The starting design was a 121-residue nanobody with no settled way of sitting on its target, a component of a toxin-antitoxin plasmid stabilization module from Micromonosporaceae. Every structure and effect described here was predicted by computer, and none was measured.

The target sequence: MGKRVARDEFLSLPEAGQAALHDLFTRYENGRERAGEVEPVKDTDLWEFRVQVGTNPFRAYFFKDGPKYVIVVVCTYKNQRKMSKTDKSTARRRMASWRAQGVD

The starting nanobody: QVQLVESGGGMVQPGGSLRLSCAASGFTVGLFLESWVRRAPGKGPEWVSTIEFDGSETSYADSVKGRFTISRDNAKNTLYLQMNSLKPEDTALYYCARGFLLGGSYLYSHWGQGTQVTVSS

Folding the sequences together gives this model.
Amino acid sequence: MGKRVARDEFLSLPEAGQAALHDLFTRYENGRERAGEVEPVKDTDLWEFRVQVGTNPFRAYFFKDGPKYVIVVVCTYKNQRKMSKTDKSTARRRMASWRAQGVD
Amino acid sequence: QVQLVESGGGMVQPGGSLRLSCAASGFTVGLFLESWVRRAPGKGPEWVSTIEFDGSETSYADSVKGRFTISRDNAKNTLYLQMNSLKPEDTALYYCARGFLLGGSYLYSHWGQGTQVTVSS
Repeated sequence: MGKRVARDEFLSLPEAGQAALHDLFTRYENGRERAGEVEPVKDTDLWEFRVQVGTNPFRAYFFKDGPKYVIVVVCTYKNQRKMSKTDKSTARRRMASWRAQGVD
Repeated sequence: QVQLVESGGGMVQPGGSLRLSCAASGFTVGLFLESWVRRAPGKGPEWVSTIEFDGSETSYADSVKGRFTISRDNAKNTLYLQMNSLKPEDTALYYCARGFLLGGSYLYSHWGQGTQVTVSS
């Protein structure tokens, strides 16, 4: 259940948001991310992918699991500069669930 | 840098089997998909099979359903295509590709060099 929610969140984004995030994923895999696009999330094992399409920000939160970086939350929000407490709690819960169930 | 390297091609008789492998180097972000795409002599690319994101969904071209099986080993970061009941029309250069789904279409960001499969009596 929790292991597929980020996929559904990603697919629910506007196509422009999906494309922008995927472009950043590809750049990150190749070491070509730009300044500010990938940042650690304070006091967590999480990292944040950050993109903007027009006025619409998109975020994906991930952690490392061997050679795979696992996306646990995908969201969009306006006028927020930091990950919300709710999203942070959700990301931590999903990470714990993933670790408890193993890689699917 | 992500690199994709195919192997396992060769010559087989009709009805034979082969297993193709595609080894990926580097780390990968878990919201990608991987596909096998083939190109027969003198023809354009033909999509064969896709495995999505965390391995939870698979799909196949009608021409290979029931004969080919796509799978992935996440620990080895390796994609497989098990090809059974091979036919002469399966003769092609087989590529692995990695990308994502956008607007109902697959968009590929990385390609391997291809591995040749030849099915002849």

Each candidate was built from the best design up to that point, the current lead, and compared with it.

## L31N

We begin in CDR1, where binder L31, with no reliable contacts to describe, was swapped for asparagine. Assessed against the target, L31N showed a predicted loss in affinity. Its placement was also uncertain, so contacts could not explain the drop, and leucine stayed.

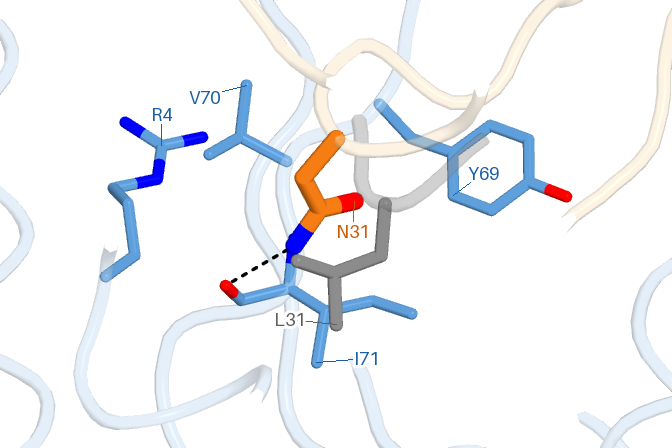
L31N is shown with the old binder laid onto the new pose, the old side chain gray, the new one orange, and target R4, Y69, V70 and I71 blue. Dashes in these pictures mark polar contacts in a single prediction; a bond that most other predictions lack is treated as absent in the text.

## F32R

Next door, binder F32, likewise without defined partners, became arginine. Predicted affinity following F32R turned out higher, and this candidate became the current lead. The nanobody now took a definite position, with R32 lying against target F25, hydrogen bonding to target T26 and forming a salt bridge with target E29. Arginine probably suited this helix because its long stem could cover an aromatic ring while its charged tip reached polar neighbours.

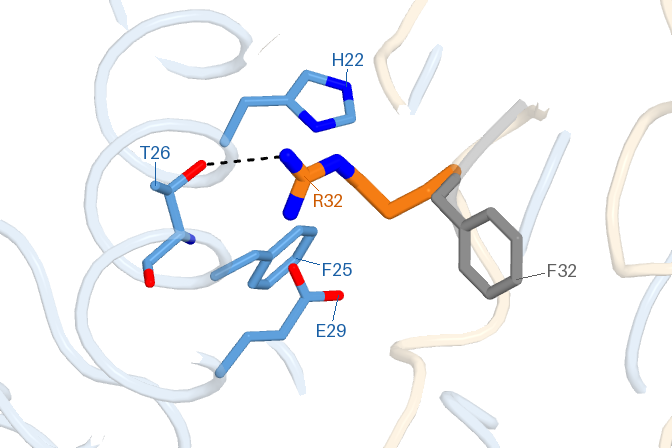
F32R is shown with target H22, F25, T26 and E29.

## R32Y

Tyrosine then replaced that arginine, which had engaged target F25, T26 and E29. When the binder took on R32Y, the result was a large loss of predicted binding. No dependable placement remained. Tyrosine can pack and hydrogen bond, so the missing positive charge or the rigid ring was the likely cause.

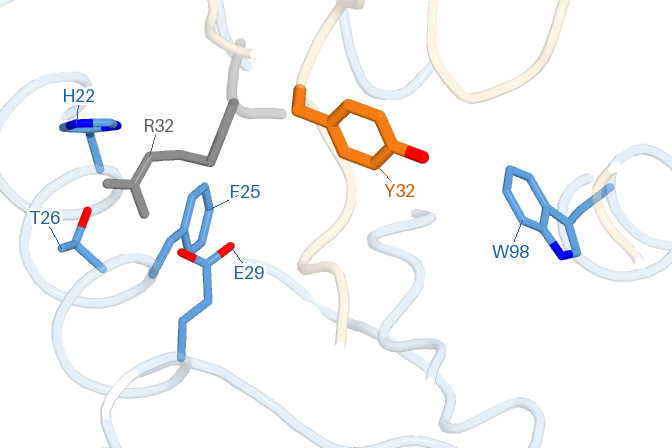
R32Y is shown with target H22, F25, T26, E29 and W98.

## R32L

Leucine was also tried in place of R32, beside the same target helix. Set against the current lead, R32L was a weaker binder in the prediction, and its position was unresolved. Hydrophobic packing alone apparently could not replace arginine's polar bonds, and R32 was kept.

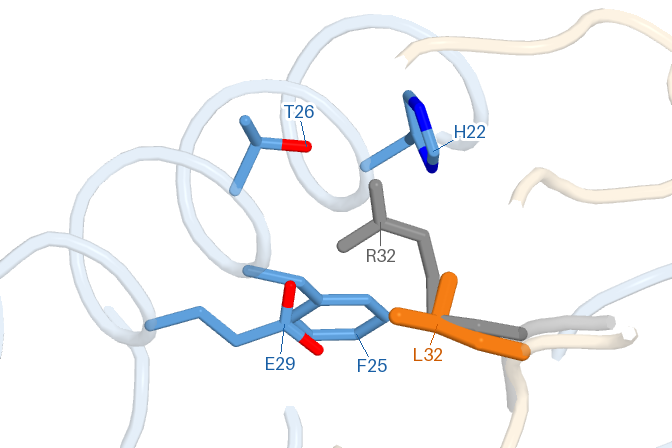
R32L is shown with target H22, F25, T26 and E29.

## S109T

In CDR3, binder S109, which only grazed target T26, became threonine. Carrying S109T, the modelled complex appeared about as stable as the current lead. Threonine made the same glancing contact, while binder V2 lost its packing against target E29. The extra methyl group seemed to offer little, and serine stayed.

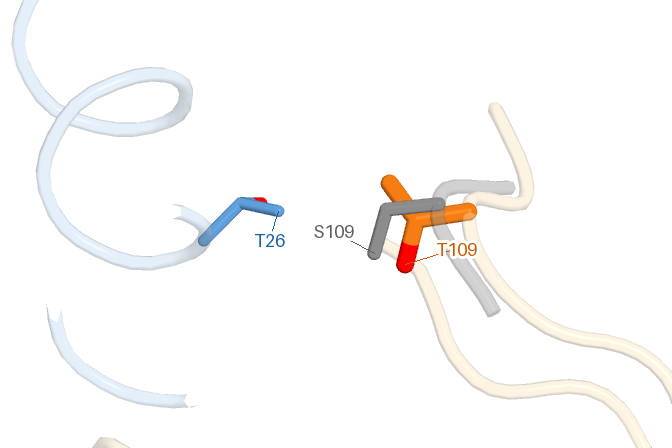
S109T is shown with target T26.

## T28F/F100L/G103S

These swaps spanned CDR1 and CDR3. Binder T28 had paired its backbone with target K68 and V70 and leaned on target Y69, while binder F100 had rested on target H22 and binder G103 had brushed target E15. The candidate showed a large predicted loss in affinity. It had no trustworthy placement, and no single swap could be blamed.

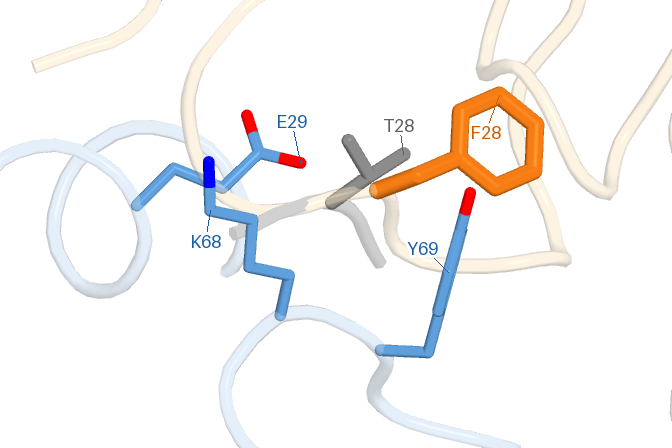
T28F is shown with target E29, K68 and Y69.

## E52V

In CDR2, valine replaced binder E52, the salt-bridge partner of target R7. Computed affinity following E52V turned out far lower. The binder's position became uncertain, plausibly because a short, neutral side chain left that arginine without its countercharge.

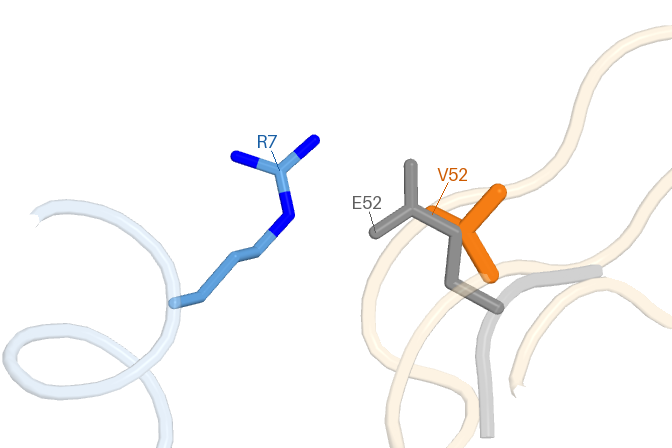
E52V is shown with target R7, the variant laid onto the earlier design's pose.

## G26W/G30V/S109Q

Before these swaps, binder G26 and S109 had skimmed target K68 and T26 respectively, and binder G30 had bonded backbone to backbone with target V70. With all three in place, the result was essentially no change in predicted binding.

Binder W26 just reached target E29, and binder Q109 hydrogen bonded to target T26. Binder V30 kept the backbone bond and added packing against target Y69 and I71. Elsewhere, binder V2 lost a backbone hydrogen bond to target N30, binder V29 left target F49, and binder R98 lost a salt bridge with target E29. Gains and losses may have cancelled, and the swaps were not kept.

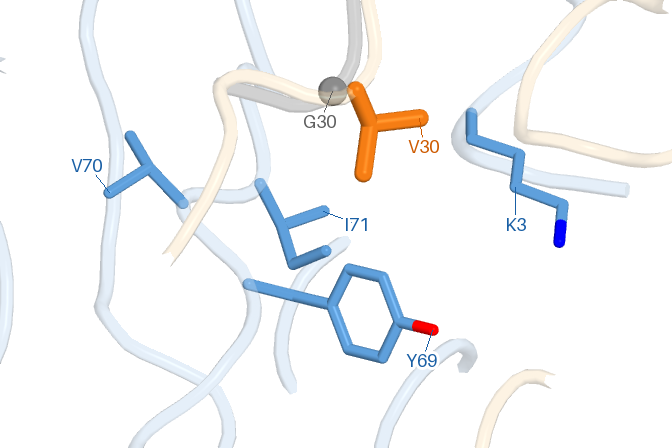
G30V is shown with target K3, Y69, V70 and I71.

## T28S

Serine replaced binder T28, which had lain against target Y69 with its backbone bonded to target K68 and V70. Set against the current lead, T28S was predicted to be a stronger binder, and it was carried forward. Serine kept those same interactions, while binder V2 stopped packing against target E29. The contacts did not explain the gain.

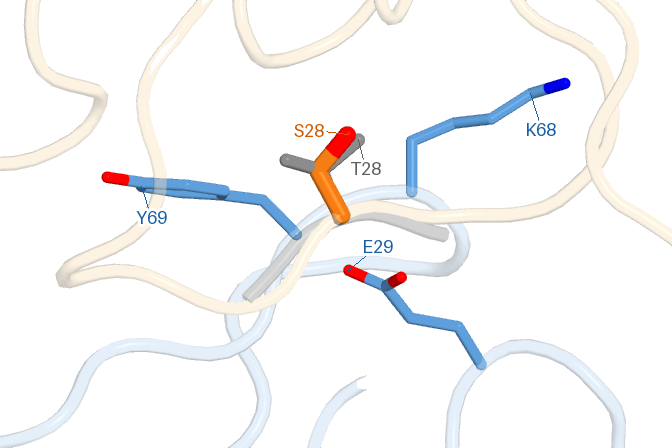
T28S is shown with target E29, K68 and Y69.

## V29L/G30N/F100Y

Binder V29 had nestled among target F25, E29, F49 and V70, with a backbone hydrogen bond to that glutamate. Binder G30 had paired with target V70, and binder F100 had met target H22. Carrying V29L/G30N/F100Y, the modelled complex appeared far less stable than the current lead. Without a credible arrangement to inspect, the cause could not be traced to any one swap.

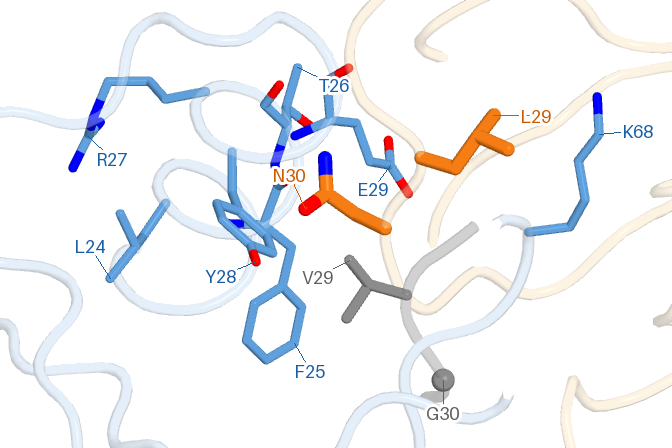
V29L and G30N are shown laid onto the earlier design's pose, with target residues including F25, Y28, E29 and K68.

## F27D/V29L/G30I

This candidate altered binder F27, which had packed against target Y28, E29, K68 and V70, along with the nestled V29 and the backbone-paired G30. It showed a predicted loss in affinity.

The nanobody shifted, leaving its D27 against target Y69, its L29 against target E29 and Y69, and its I30 against target V70. Backbone pairing through binder positions 28 and 30 disappeared, as did the bond from binder V2 to target N30. Losing that pairing probably mattered, though no swap was isolated.

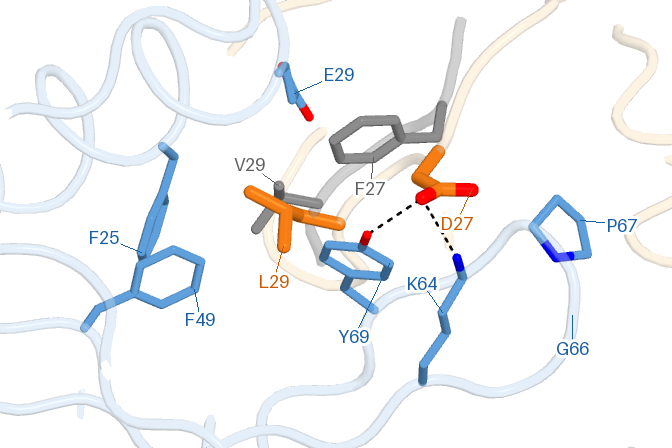
V29L and F27D are shown with target residues including F25, E29, F49 and Y69.

## F27E

Here binder F27 alone changed, putting glutamate where the ring had met target Y28, E29, K68 and V70. Predicted affinity following F27E turned out far lower, with no clear placement. An acid likely both sacrificed the ring's packing and sat poorly near target E29, which also fitted the earlier candidate containing F27D.

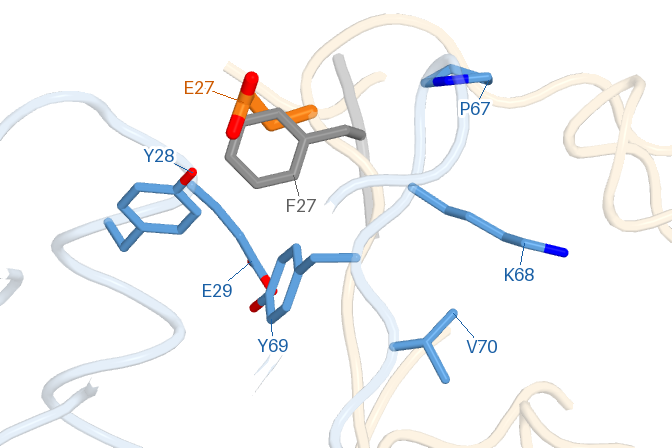
F27E is shown with target Y28, E29, P67, K68, Y69 and V70.

## E57D

Binder E57 in CDR2, salt-bridged to target R4, was shortened to aspartate. When the binder took on E57D, the result was a loss of predicted binding. D57 found no lasting partner, and binder D54 lost its backbone hydrogen bond to target Y69. Since the charge was preserved, reach was probably the issue.

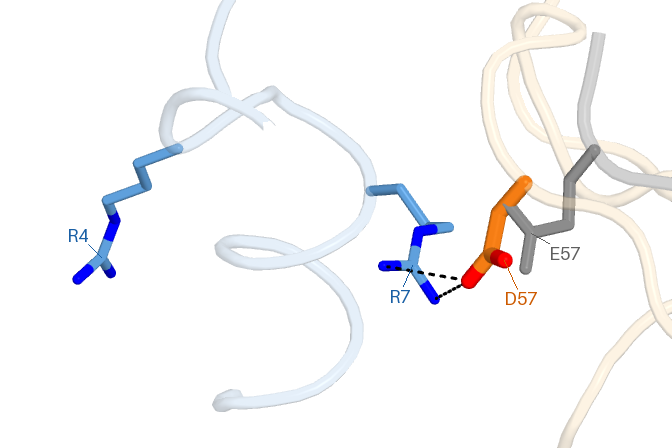
E57D is shown with target R4 and R7.

## S28G/R32L/L101I

Binder S28 had paired with target K68 and V70, binder R32 had held target F25, T26 and E29, and binder L101 in CDR3 had lightly contacted target R7, L11, Q18 and H22. Beside the current lead, this candidate was predicted to be a far weaker binder. Its position was undefined. R32L had already hurt by itself and probably contributed, but the share of the other swaps was unknown.

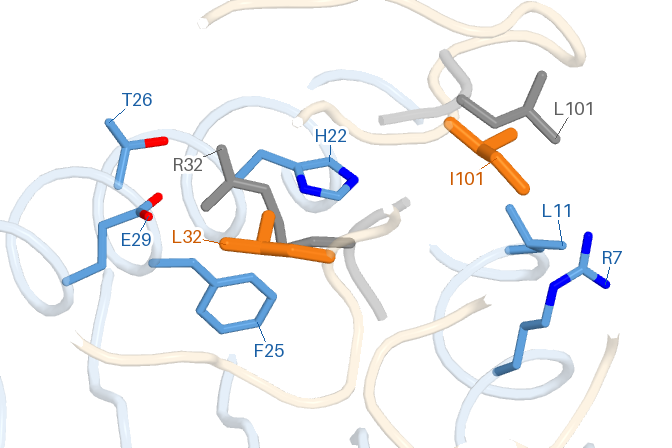
R32L and L101I are shown with target R7, L11, H22, F25, T26 and E29.

## L31D/D54T/G55K

In the current lead, binder L31 was tucked against target R7, F10, F25 and V72. In CDR2, D54 had a backbone hydrogen bond to target Y69, and G55 had no consistent partner. Carrying these swaps, the modelled complex appeared far less stable and had no reliable geometry. Putting a charge into a largely hydrophobic patch was a plausible cause, although L31D was never tried alone.

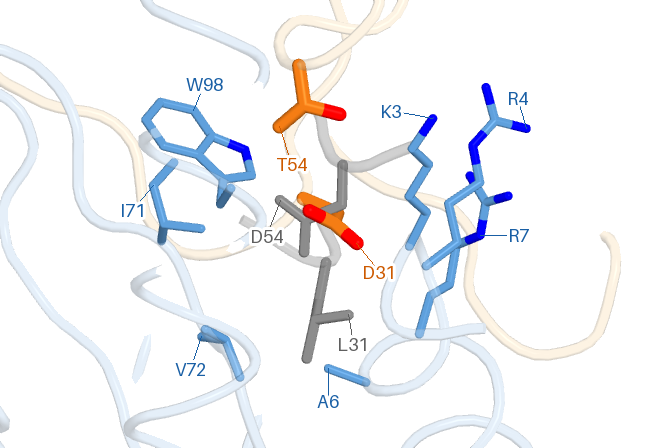
L31D and D54T are shown with target residues including R4, R7, I71 and V72.

## E52Y

Tyrosine replaced binder E52, which both lay along target R7 and formed a salt bridge with it. Assessed against the target, E52Y showed a large predicted loss in affinity and no settled position. With both valine and tyrosine faring badly here, the negative charge seemed to be what counted.

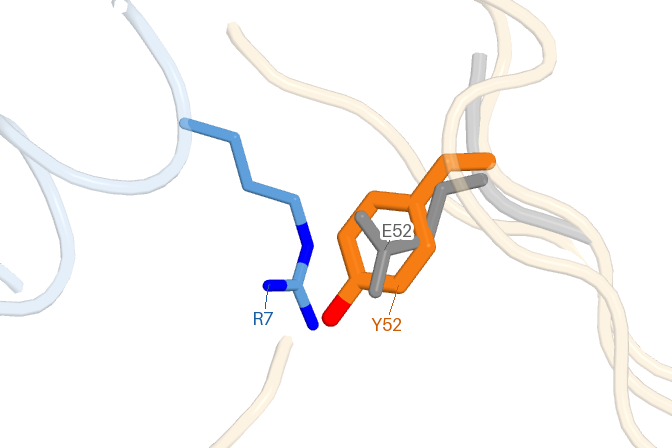
E52Y is shown with target R7, the variant laid onto the earlier design's pose.

## S28T/V29L/G30N

These swaps covered adjacent CDR1 residues. Binder S28 and G30 had supplied backbone pairing, while V29 between them had contacted target F25, E29, F49 and V70. Predicted affinity following S28T/V29L/G30N turned out higher, and all three were kept.

Binder T28 preserved serine's contacts, and binder L29 stayed against target F25, F49 and V70 but let go of target E29. Binder N30 kept the backbone pairing, packed against target I71 and V72, and hydrogen bonded to the latter's backbone. Binder V2 regained target E29, while binder D54 lost its bond to target Y69.

The longer grip on the target strand may explain the gain, though no swap could take sole credit. V29L/G30N had fared badly alongside F100Y, which cast suspicion on that tyrosine, but position 28 also differed between the two candidates.

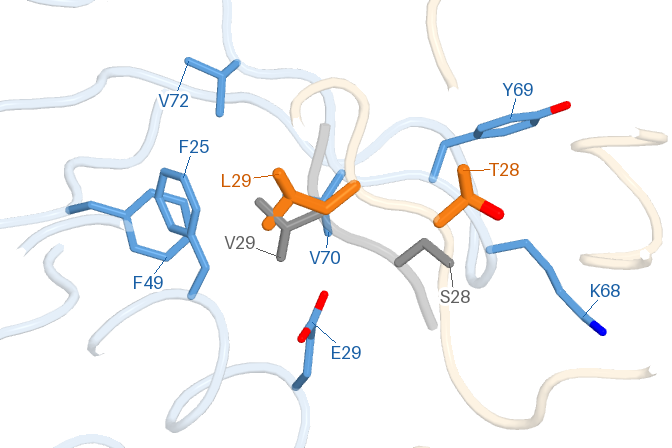
V29L and S28T are shown with target F25, E29, F49, K68, Y69, V70 and V72.

## The final design and what the target favored

That candidate was the best overall, differing from the start by V29L/G30N/F32R. Its predicted binding was far better than the starting design's, although confidence in the modelled interface was only moderate.

The final sequence: QVQLVESGGGMVQPGGSLRLSCAASGFTLNLRLESWVRRAPGKGPEWVSTIEFDGSETSYADSVKGRFTISRDNAKNTLYLQMNSLKPEDTALYYCARGFLLGGSYLYSHWGQGTQVTVSS

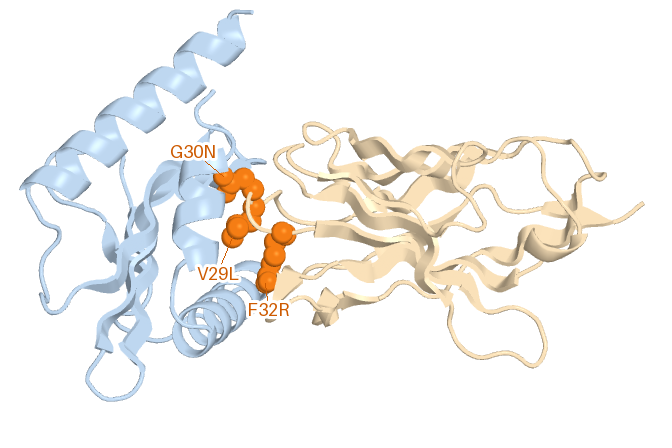
The whole final complex is shown with the target pale blue, the binder pale orange, and side chains that differ from the start as orange spheres.

The predictions favored a binder whose CDR1 carried the interface, pairing its backbone at positions 28 and 30 with target K68 and V70. Serine or threonine served at 28, and the best combination had threonine there, leucine at 29 and asparagine at 30. Hydrophobic binder residues F27, L29 and L31 covered the surface formed by target F10, F25, Y28, F49, V70 and V72. At binder position 32, arginine, reaching target H22, T26 and E29, was preferred over phenylalanine, tyrosine and leucine.

Around that core, the predictions favored glutamates at binder positions 52 and 57, facing target R7 and R4. Binder F100 remained against target H22, though its role was never isolated. They argued against neutral replacements at 32 or 52, a shorter acid at 57, acids in CDR1's hydrophobic positions, and combinations that pulled the CDR1 backbone away from the target strand.